The target, a TrmB N-terminal domain-containing transcription regulator from Thermofilum: MSEFRDAVEVLRKLGFSDYEAKAYAALLAMGELTPREISSATNIPYTKVYDALKKLEARGWAMVVSRSPLVYAPKKVEEAIAIEKRKIEERLKEAEEKLKTLEKAGSVATGIYVIRNFTALIKAIRNLLADSSEVYMVISSERLFENIKSLVSKGKIKGVIDIDMQAPRYGEWRKAQLNSPLDIIIADSSKLILHFSLLSLHEKTSGVLVLDREIASAATEYFMRIWKNAENPGMAESI

The starting binder, a nanobody numbered sequentially along its chain: QVQLVESGGGLVQPGRSLRLSCAASGYKYSLGAAAWYRQAPGKQRELVASINLEDDTNYADSVKGRFTISRDNGKNTVYLQMNSLKPEDTAVYYCNVPVGNYWGQGTQVTVSS

The site combined a hydrophobic patch, formed by target Phe4, Ala26, Ala29, Met30 and Ala41, with polar groups including target Arg5, Lys22 and Asn43. The nanobody's CDR2 placed Leu53 on the patch and Asn52, Glu54, Asp55 and Asp56 among the polar groups, while CDR1 and CDR3 both reached target Met30. All structures and binding effects here were calculated and remain to be tested experimentally. Each mutant of the nanobody was compared with its parent, the best design up to that point.

The mutant p.Leu53Ile + p.Asp56Gly was predicted to bind worse than the starting design. Unlike leucine, binder Ile53 missed target Ala26 and Ala29 and made no backbone hydrogen bond to target Met1, though it reached Thr42. Binder Gly56 hardly met target Asn43, and binder Tyr29 lost its packing. Isoleucine branches close to the backbone and may have fitted the patch less well, but the edits were not separated.

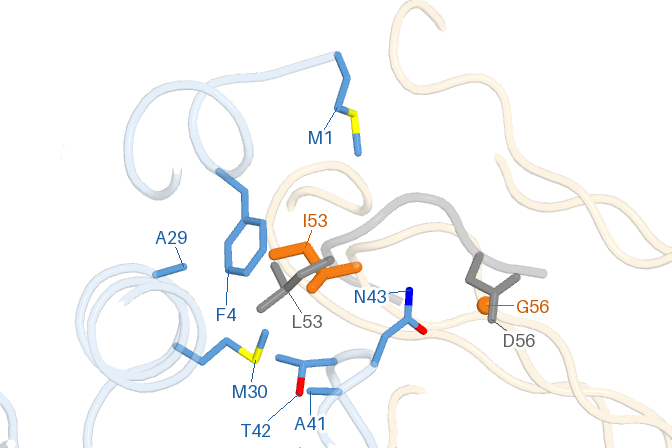
The edits p.Leu53Ile + p.Asp56Gly near target Phe4, Met30 and Asn43, with old side chains gray, new ones orange and target residues blue. Here and below, any dashes link polar atoms that lie close in one sampled model; some don't hold up in repeat predictions, and the text doesn't count them.

The calculation strongly disfavored p.Val99Leu. In CDR3, Val99 had rested against target Met30 and Leu33. With the longer leucine, the nanobody could not be placed reliably, so there were no new contacts to explain the result.

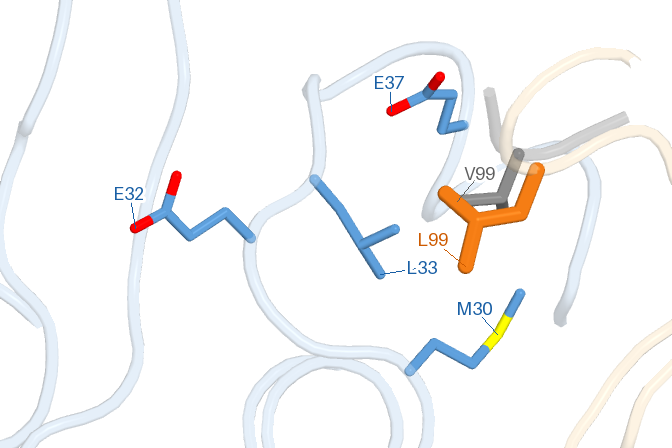
The edit p.Val99Leu beside target Met30, Leu33 and Glu37.

For p.Asn52Tyr + p.Asp56Gln, the predicted effect was strongly negative. Binder Asn52 had lain against target Ala41 and Thr42 and hydrogen-bonded to target Asn43, which binder Asp56 also touched. No dependable complex emerged. An aromatic ring may have been too large for the space of the small amide, although the glutamine could also have contributed.

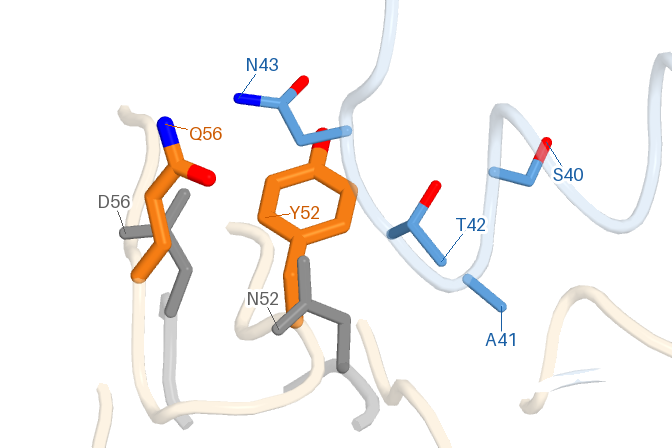
The edits p.Asn52Tyr + p.Asp56Gln along target Ser40 to Asn43.

The mutant p.Tyr29Trp + p.Asn52Trp was a far poorer predicted binder. In CDR1, Tyr29 had covered target Ala29, Met30 and Gly31, while binder Asn52 had bonded to target Asn43. Both edits added bulk at existing contacts, making crowding plausible, but the mutant's binding geometry was too uncertain to show it.

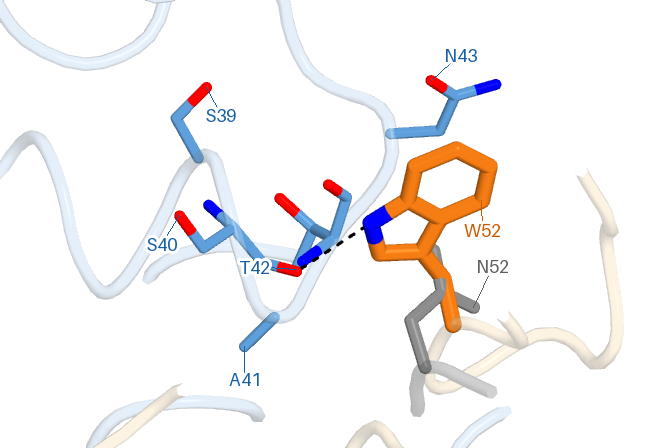
The edit p.Asn52Trp along target Ser39 to Asn43.

Together, p.Asp56Ser + p.Pro98His were predicted to boost binding. Binder Ser56 hydrogen-bonded to target Asn43, where aspartate had only made contact, and binder His98 leaned on target Glu37, which proline had scarcely reached. Binder Asn52 also gained a hydrogen bond to the backbone of target Thr42. Either new side chain may have suited its polar neighbor better, and both were carried into the new parent.

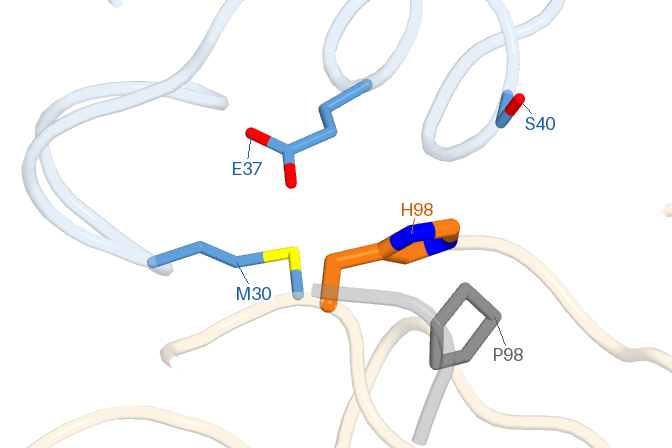
The edit p.Pro98His near target Met30, Glu37 and Ser40.

The pair p.Tyr27Leu + p.Leu53Trp was predicted to diminish binding sharply. Binder Tyr27 had only grazed target Met30, whereas binder Leu53 had occupied the hydrophobic patch, its backbone bonded to target Met1 and Ala41. An oversized tryptophan seemed the likelier cause, though no trustworthy structure was available to check.

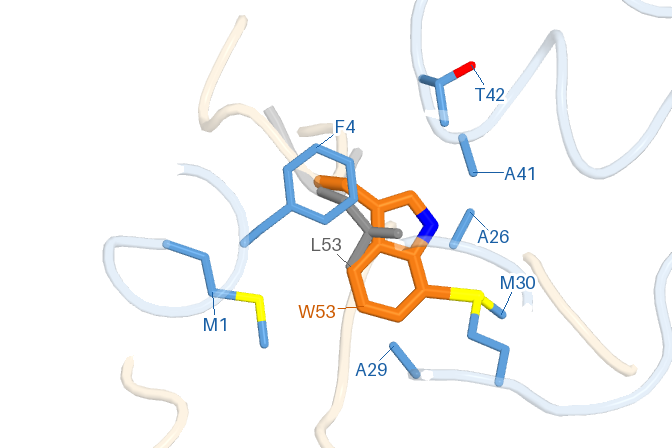
The edit p.Leu53Trp among target Phe4, Ala26, Met30 and Ala41.

Made on the parent carrying Ser56 and His98, p.Val99Leu was favored by the calculation. Binder Val99 had touched only target Met30 in this parent, and leucine extended that contact to target Glu37, Ser40 and Ala41. Binder His98 gained a hydrogen bond to the backbone of target Met30, and binder Ser30 and Leu53 met target Met1, while binder Ala33 left target Ala41. The same edit had been strongly disfavored earlier, so its value depended on its surroundings. Perhaps replacing the rigid neighboring proline had let CDR3 accommodate it. Leu99 joined the parent.

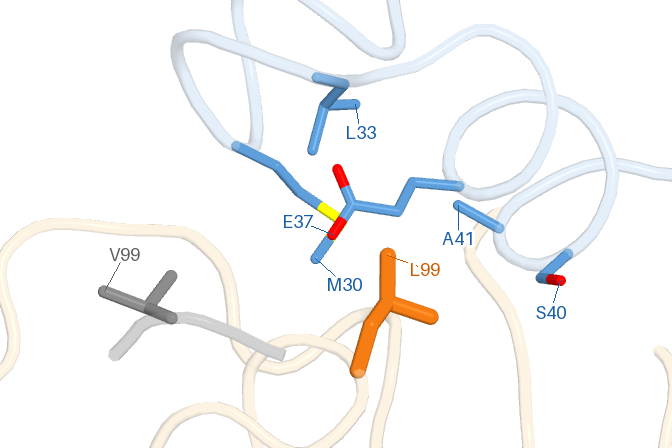
The edit p.Val99Leu near target Met30, Glu37, Ser40 and Ala41, with the old binder laid onto the new pose.

The mutant p.Leu53Tyr + p.Leu99Ile was predicted to bind far worse. It replaced both of the binder leucines that touched target Met30 and Ala41, one with a larger, hydroxyl-bearing ring and the other with a differently branched isomer. Either shape may have fitted poorly, but the modelled complex was too uncertain to tell.

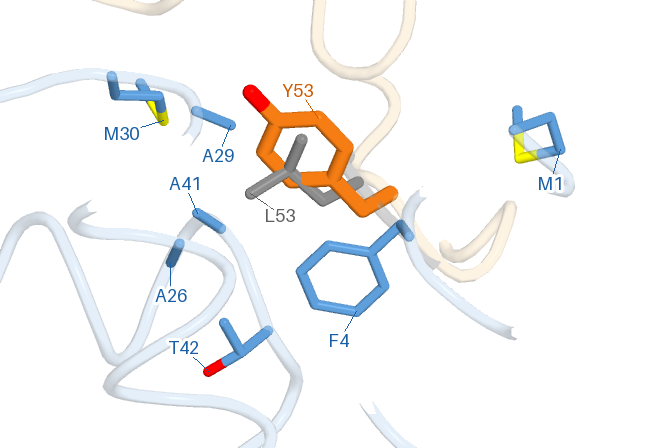
The edit p.Leu53Tyr among target Phe4, Ala29, Met30 and Ala41.

The edit p.Glu54Asp had a large negative predicted effect. Binder Glu54 had formed a salt bridge with target Lys22 and a hydrogen bond to the backbone of target Asn43. Aspartate still touched target Phe4 and bonded to Asn43, but the salt bridge vanished, as did the hold of binder Asn52 on target Thr42. With the charge unchanged, the missing methylene suggested that reach mattered.

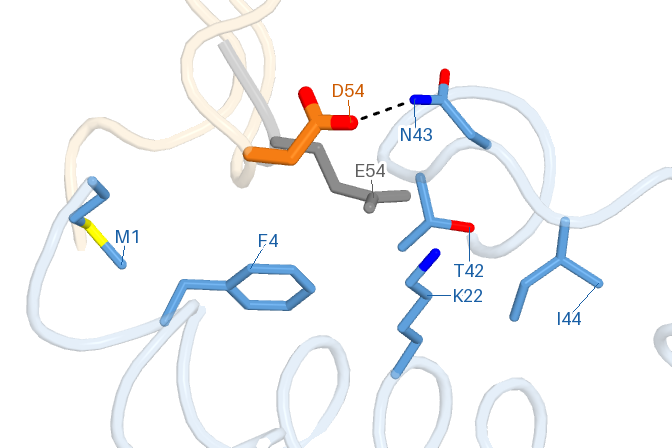
The edit p.Glu54Asp near target Phe4, Lys22 and Asn43.

With p.Leu53Met, the nanobody became a poorer predicted binder. Methionine kept all of leucine's partners and backbone hydrogen bonds. Elsewhere, binder Ser30 lost target Met1 and binder Ala33 regained target Ala41. These contacts did not clearly explain the decline, though a more flexible side chain may cost more to hold in place.

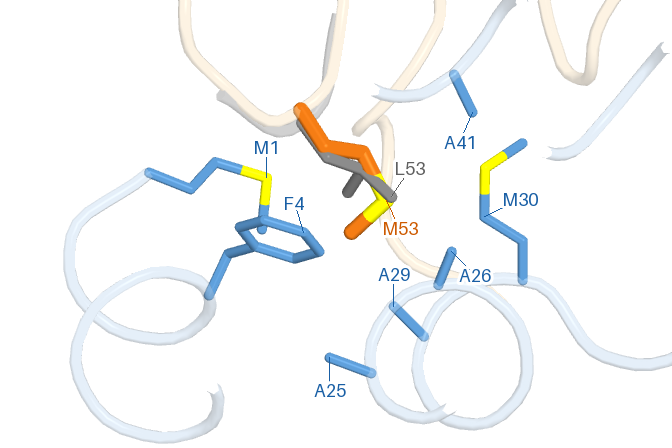
The edit p.Leu53Met among target Met1, Phe4, Ala26 and Met30.

The combination p.Lys28Thr + p.Ala33Leu was disfavored by the calculation. In CDR1, position 28 had no steady target contact before or after. Binder Leu33 added target Ser40 and Ala41 to alanine's contact with Met30, but binder Leu99 lost target Ser40. The two leucines may have competed for the same surface, although an indirect effect of binder Thr28 could not be excluded.

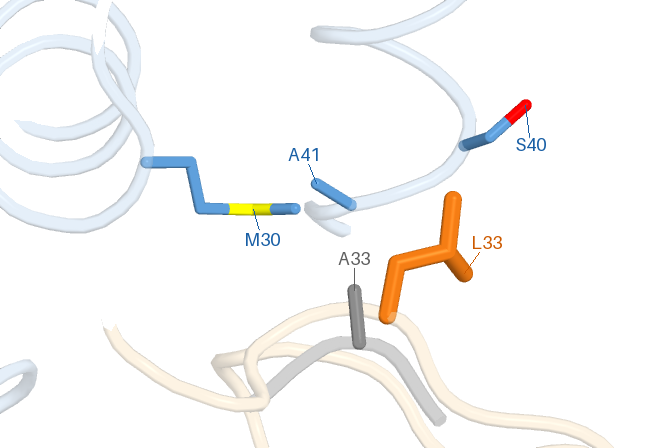
The edit p.Ala33Leu beside target Met30, Ser40 and Ala41.

Predicted binding diminished greatly with p.Asn52Ser + p.Leu99Met. The edits removed the binder amide that had bonded to target Thr42 and Asn43 and the branched side chain spanning target Met30 and Ala41. Serine may have been too short or methionine too flexible, but no credible arrangement was found to distinguish these explanations.

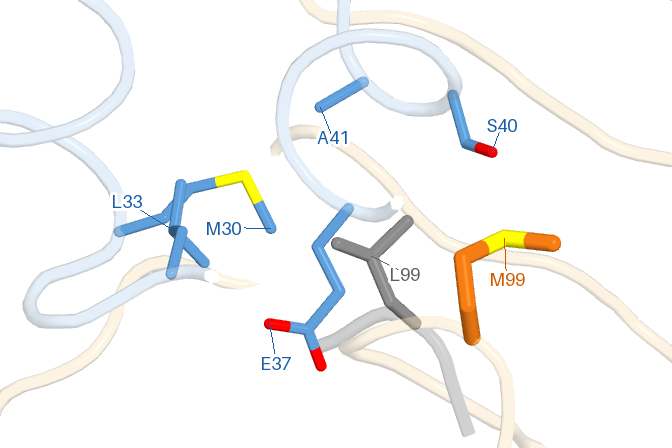
The edit p.Leu99Met near target Met30, Glu37 and Ala41.

On its own, p.Asn52Tyr was predicted to bind far worse than the parent. The hydrogen bonds from binder Asn52 to target Thr42 and Asn43 gave way to a complex that could not be modelled with confidence. Here tyrosine needed no accompanying edit to do harm, supporting the inference that this target loop suited a compact amide.

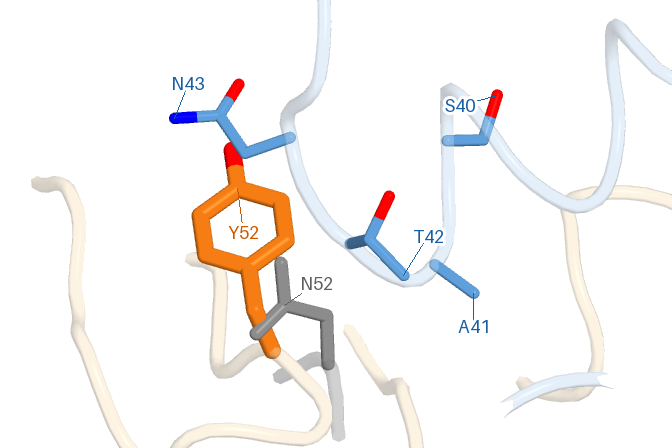
The edit p.Asn52Tyr beside target Ala41, Thr42 and Asn43.

The predicted effect of p.Ser30Ile was strongly negative. Binder Ser30 had touched target Met1 and shared a backbone hydrogen bond with target Ala29, and isoleucine kept neither. Neighboring binder Tyr29 moved from target Met30 and Gly31 to Met1. The bulkier residue apparently displaced CDR1, showing how a side-chain edit can cost a backbone bond.

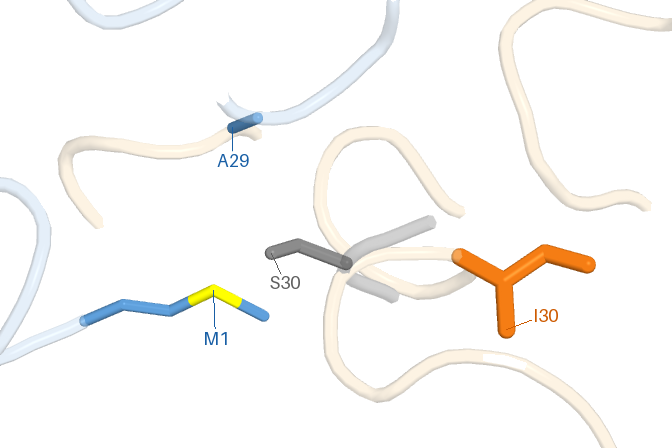
The edit p.Ser30Ile near target Met1 and Ala29.

The calculation heavily disfavored p.Ala33Ile + p.Glu54Leu. Binder Leu54 kept glutamate's packing partners and gained a hydrogen bond from its backbone to target Arg5, but lost the salt bridge to target Lys22 and the bond to the Asn43 backbone. Binder Ile33 added target Ala41, while binder Tyr29 and Ser30 lost contacts. The missing salt bridge echoed p.Glu54Asp, though the isoleucine may have shared the blame.

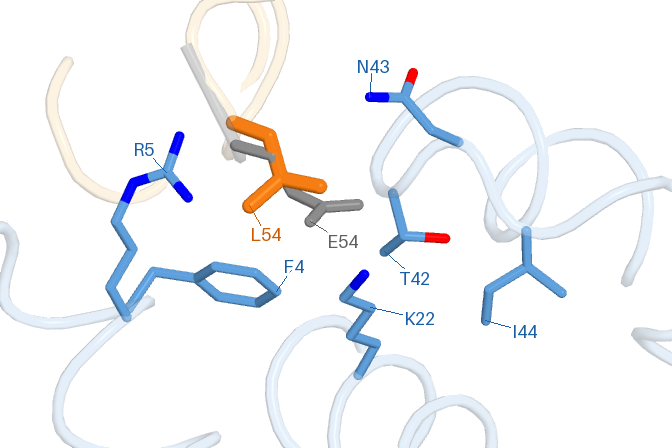
The edit p.Glu54Leu near target Arg5, Lys22 and Asn43.

The mutant p.Ser30Leu + p.Leu53Ile was a much poorer predicted binder. Binder Leu30 lost serine's hold on target Met1 and Ala29. Binder Ile53 retained its backbone bonds but again missed target Ala26 and Ala29. A new salt bridge between binder Lys28 and target Glu3 evidently did not compensate.

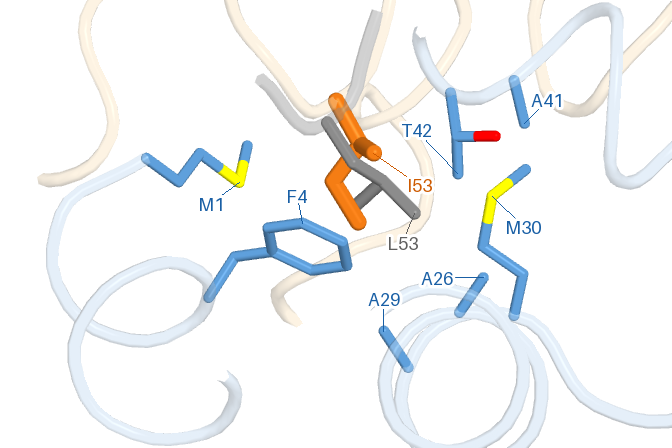
The edit p.Leu53Ile among target Phe4, Ala26, Ala29 and Thr42.

The pair p.Ala33His + p.Ser56Thr was predicted to bind better. Binder His33 only brushed target Met30 and Ser40, where alanine had rested against Met30. Binder Thr56 preserved the hydrogen bond to target Asn43, and binder Leu53 lost target Ala29. The contacts did not explain the gain, and neither edit could be credited alone. Both were kept.

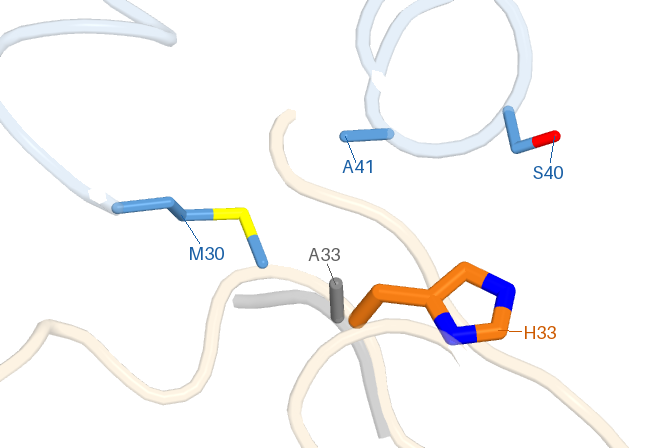
The edit p.Ala33His beside target Met30, Ser40 and Ala41.

The best design overall, p.Ala33His + p.Asp56Thr + p.Pro98His + p.Val99Leu, had a confidently modelled interface and was predicted to bind far better than the start: QVQLVESGGGLVQPGRSLRLSCAASGYKYSLGHAAWYRQAPGKQRELVASINLEDTTNYADSVKGRFTISRDNGKNTVYLQMNSLKPEDTAVYYCNVHLGNYWGQGTQVTVSS

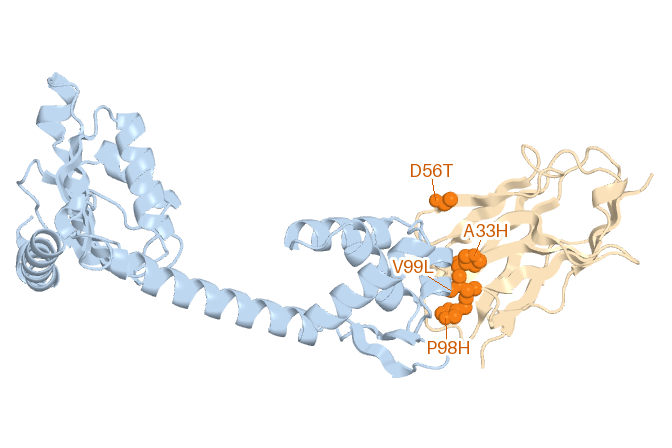
The whole final complex, with the target pale blue, the binder pale orange and side chains that differ from the start as orange spheres.

Against this target, the predictions favored an interface centered on CDR2: Leu53 on the hydrophobic patch, Glu54 long enough to pair with target Lys22, and compact Asn52 bonded to target Thr42 and Asn43. Binder Asp55, never edited, paired with target Arg5. Around this core, the favored binders had a small Ser30 with its backbone bonded to target Ala29, Tyr29 over target Met30 and Gly31, and a small hydroxyl side chain at position 56 facing target Asn43. In CDR3, Leu99 was favored only once binder His98 and Ser56 were present, and in CDR1, His33 was tried only alongside Thr56. The predictions argued against aromatic rings at binder positions 52 and 53, even close substitutes for Leu53, bulky hydrophobic residues at position 30, and shortening or neutralizing Glu54.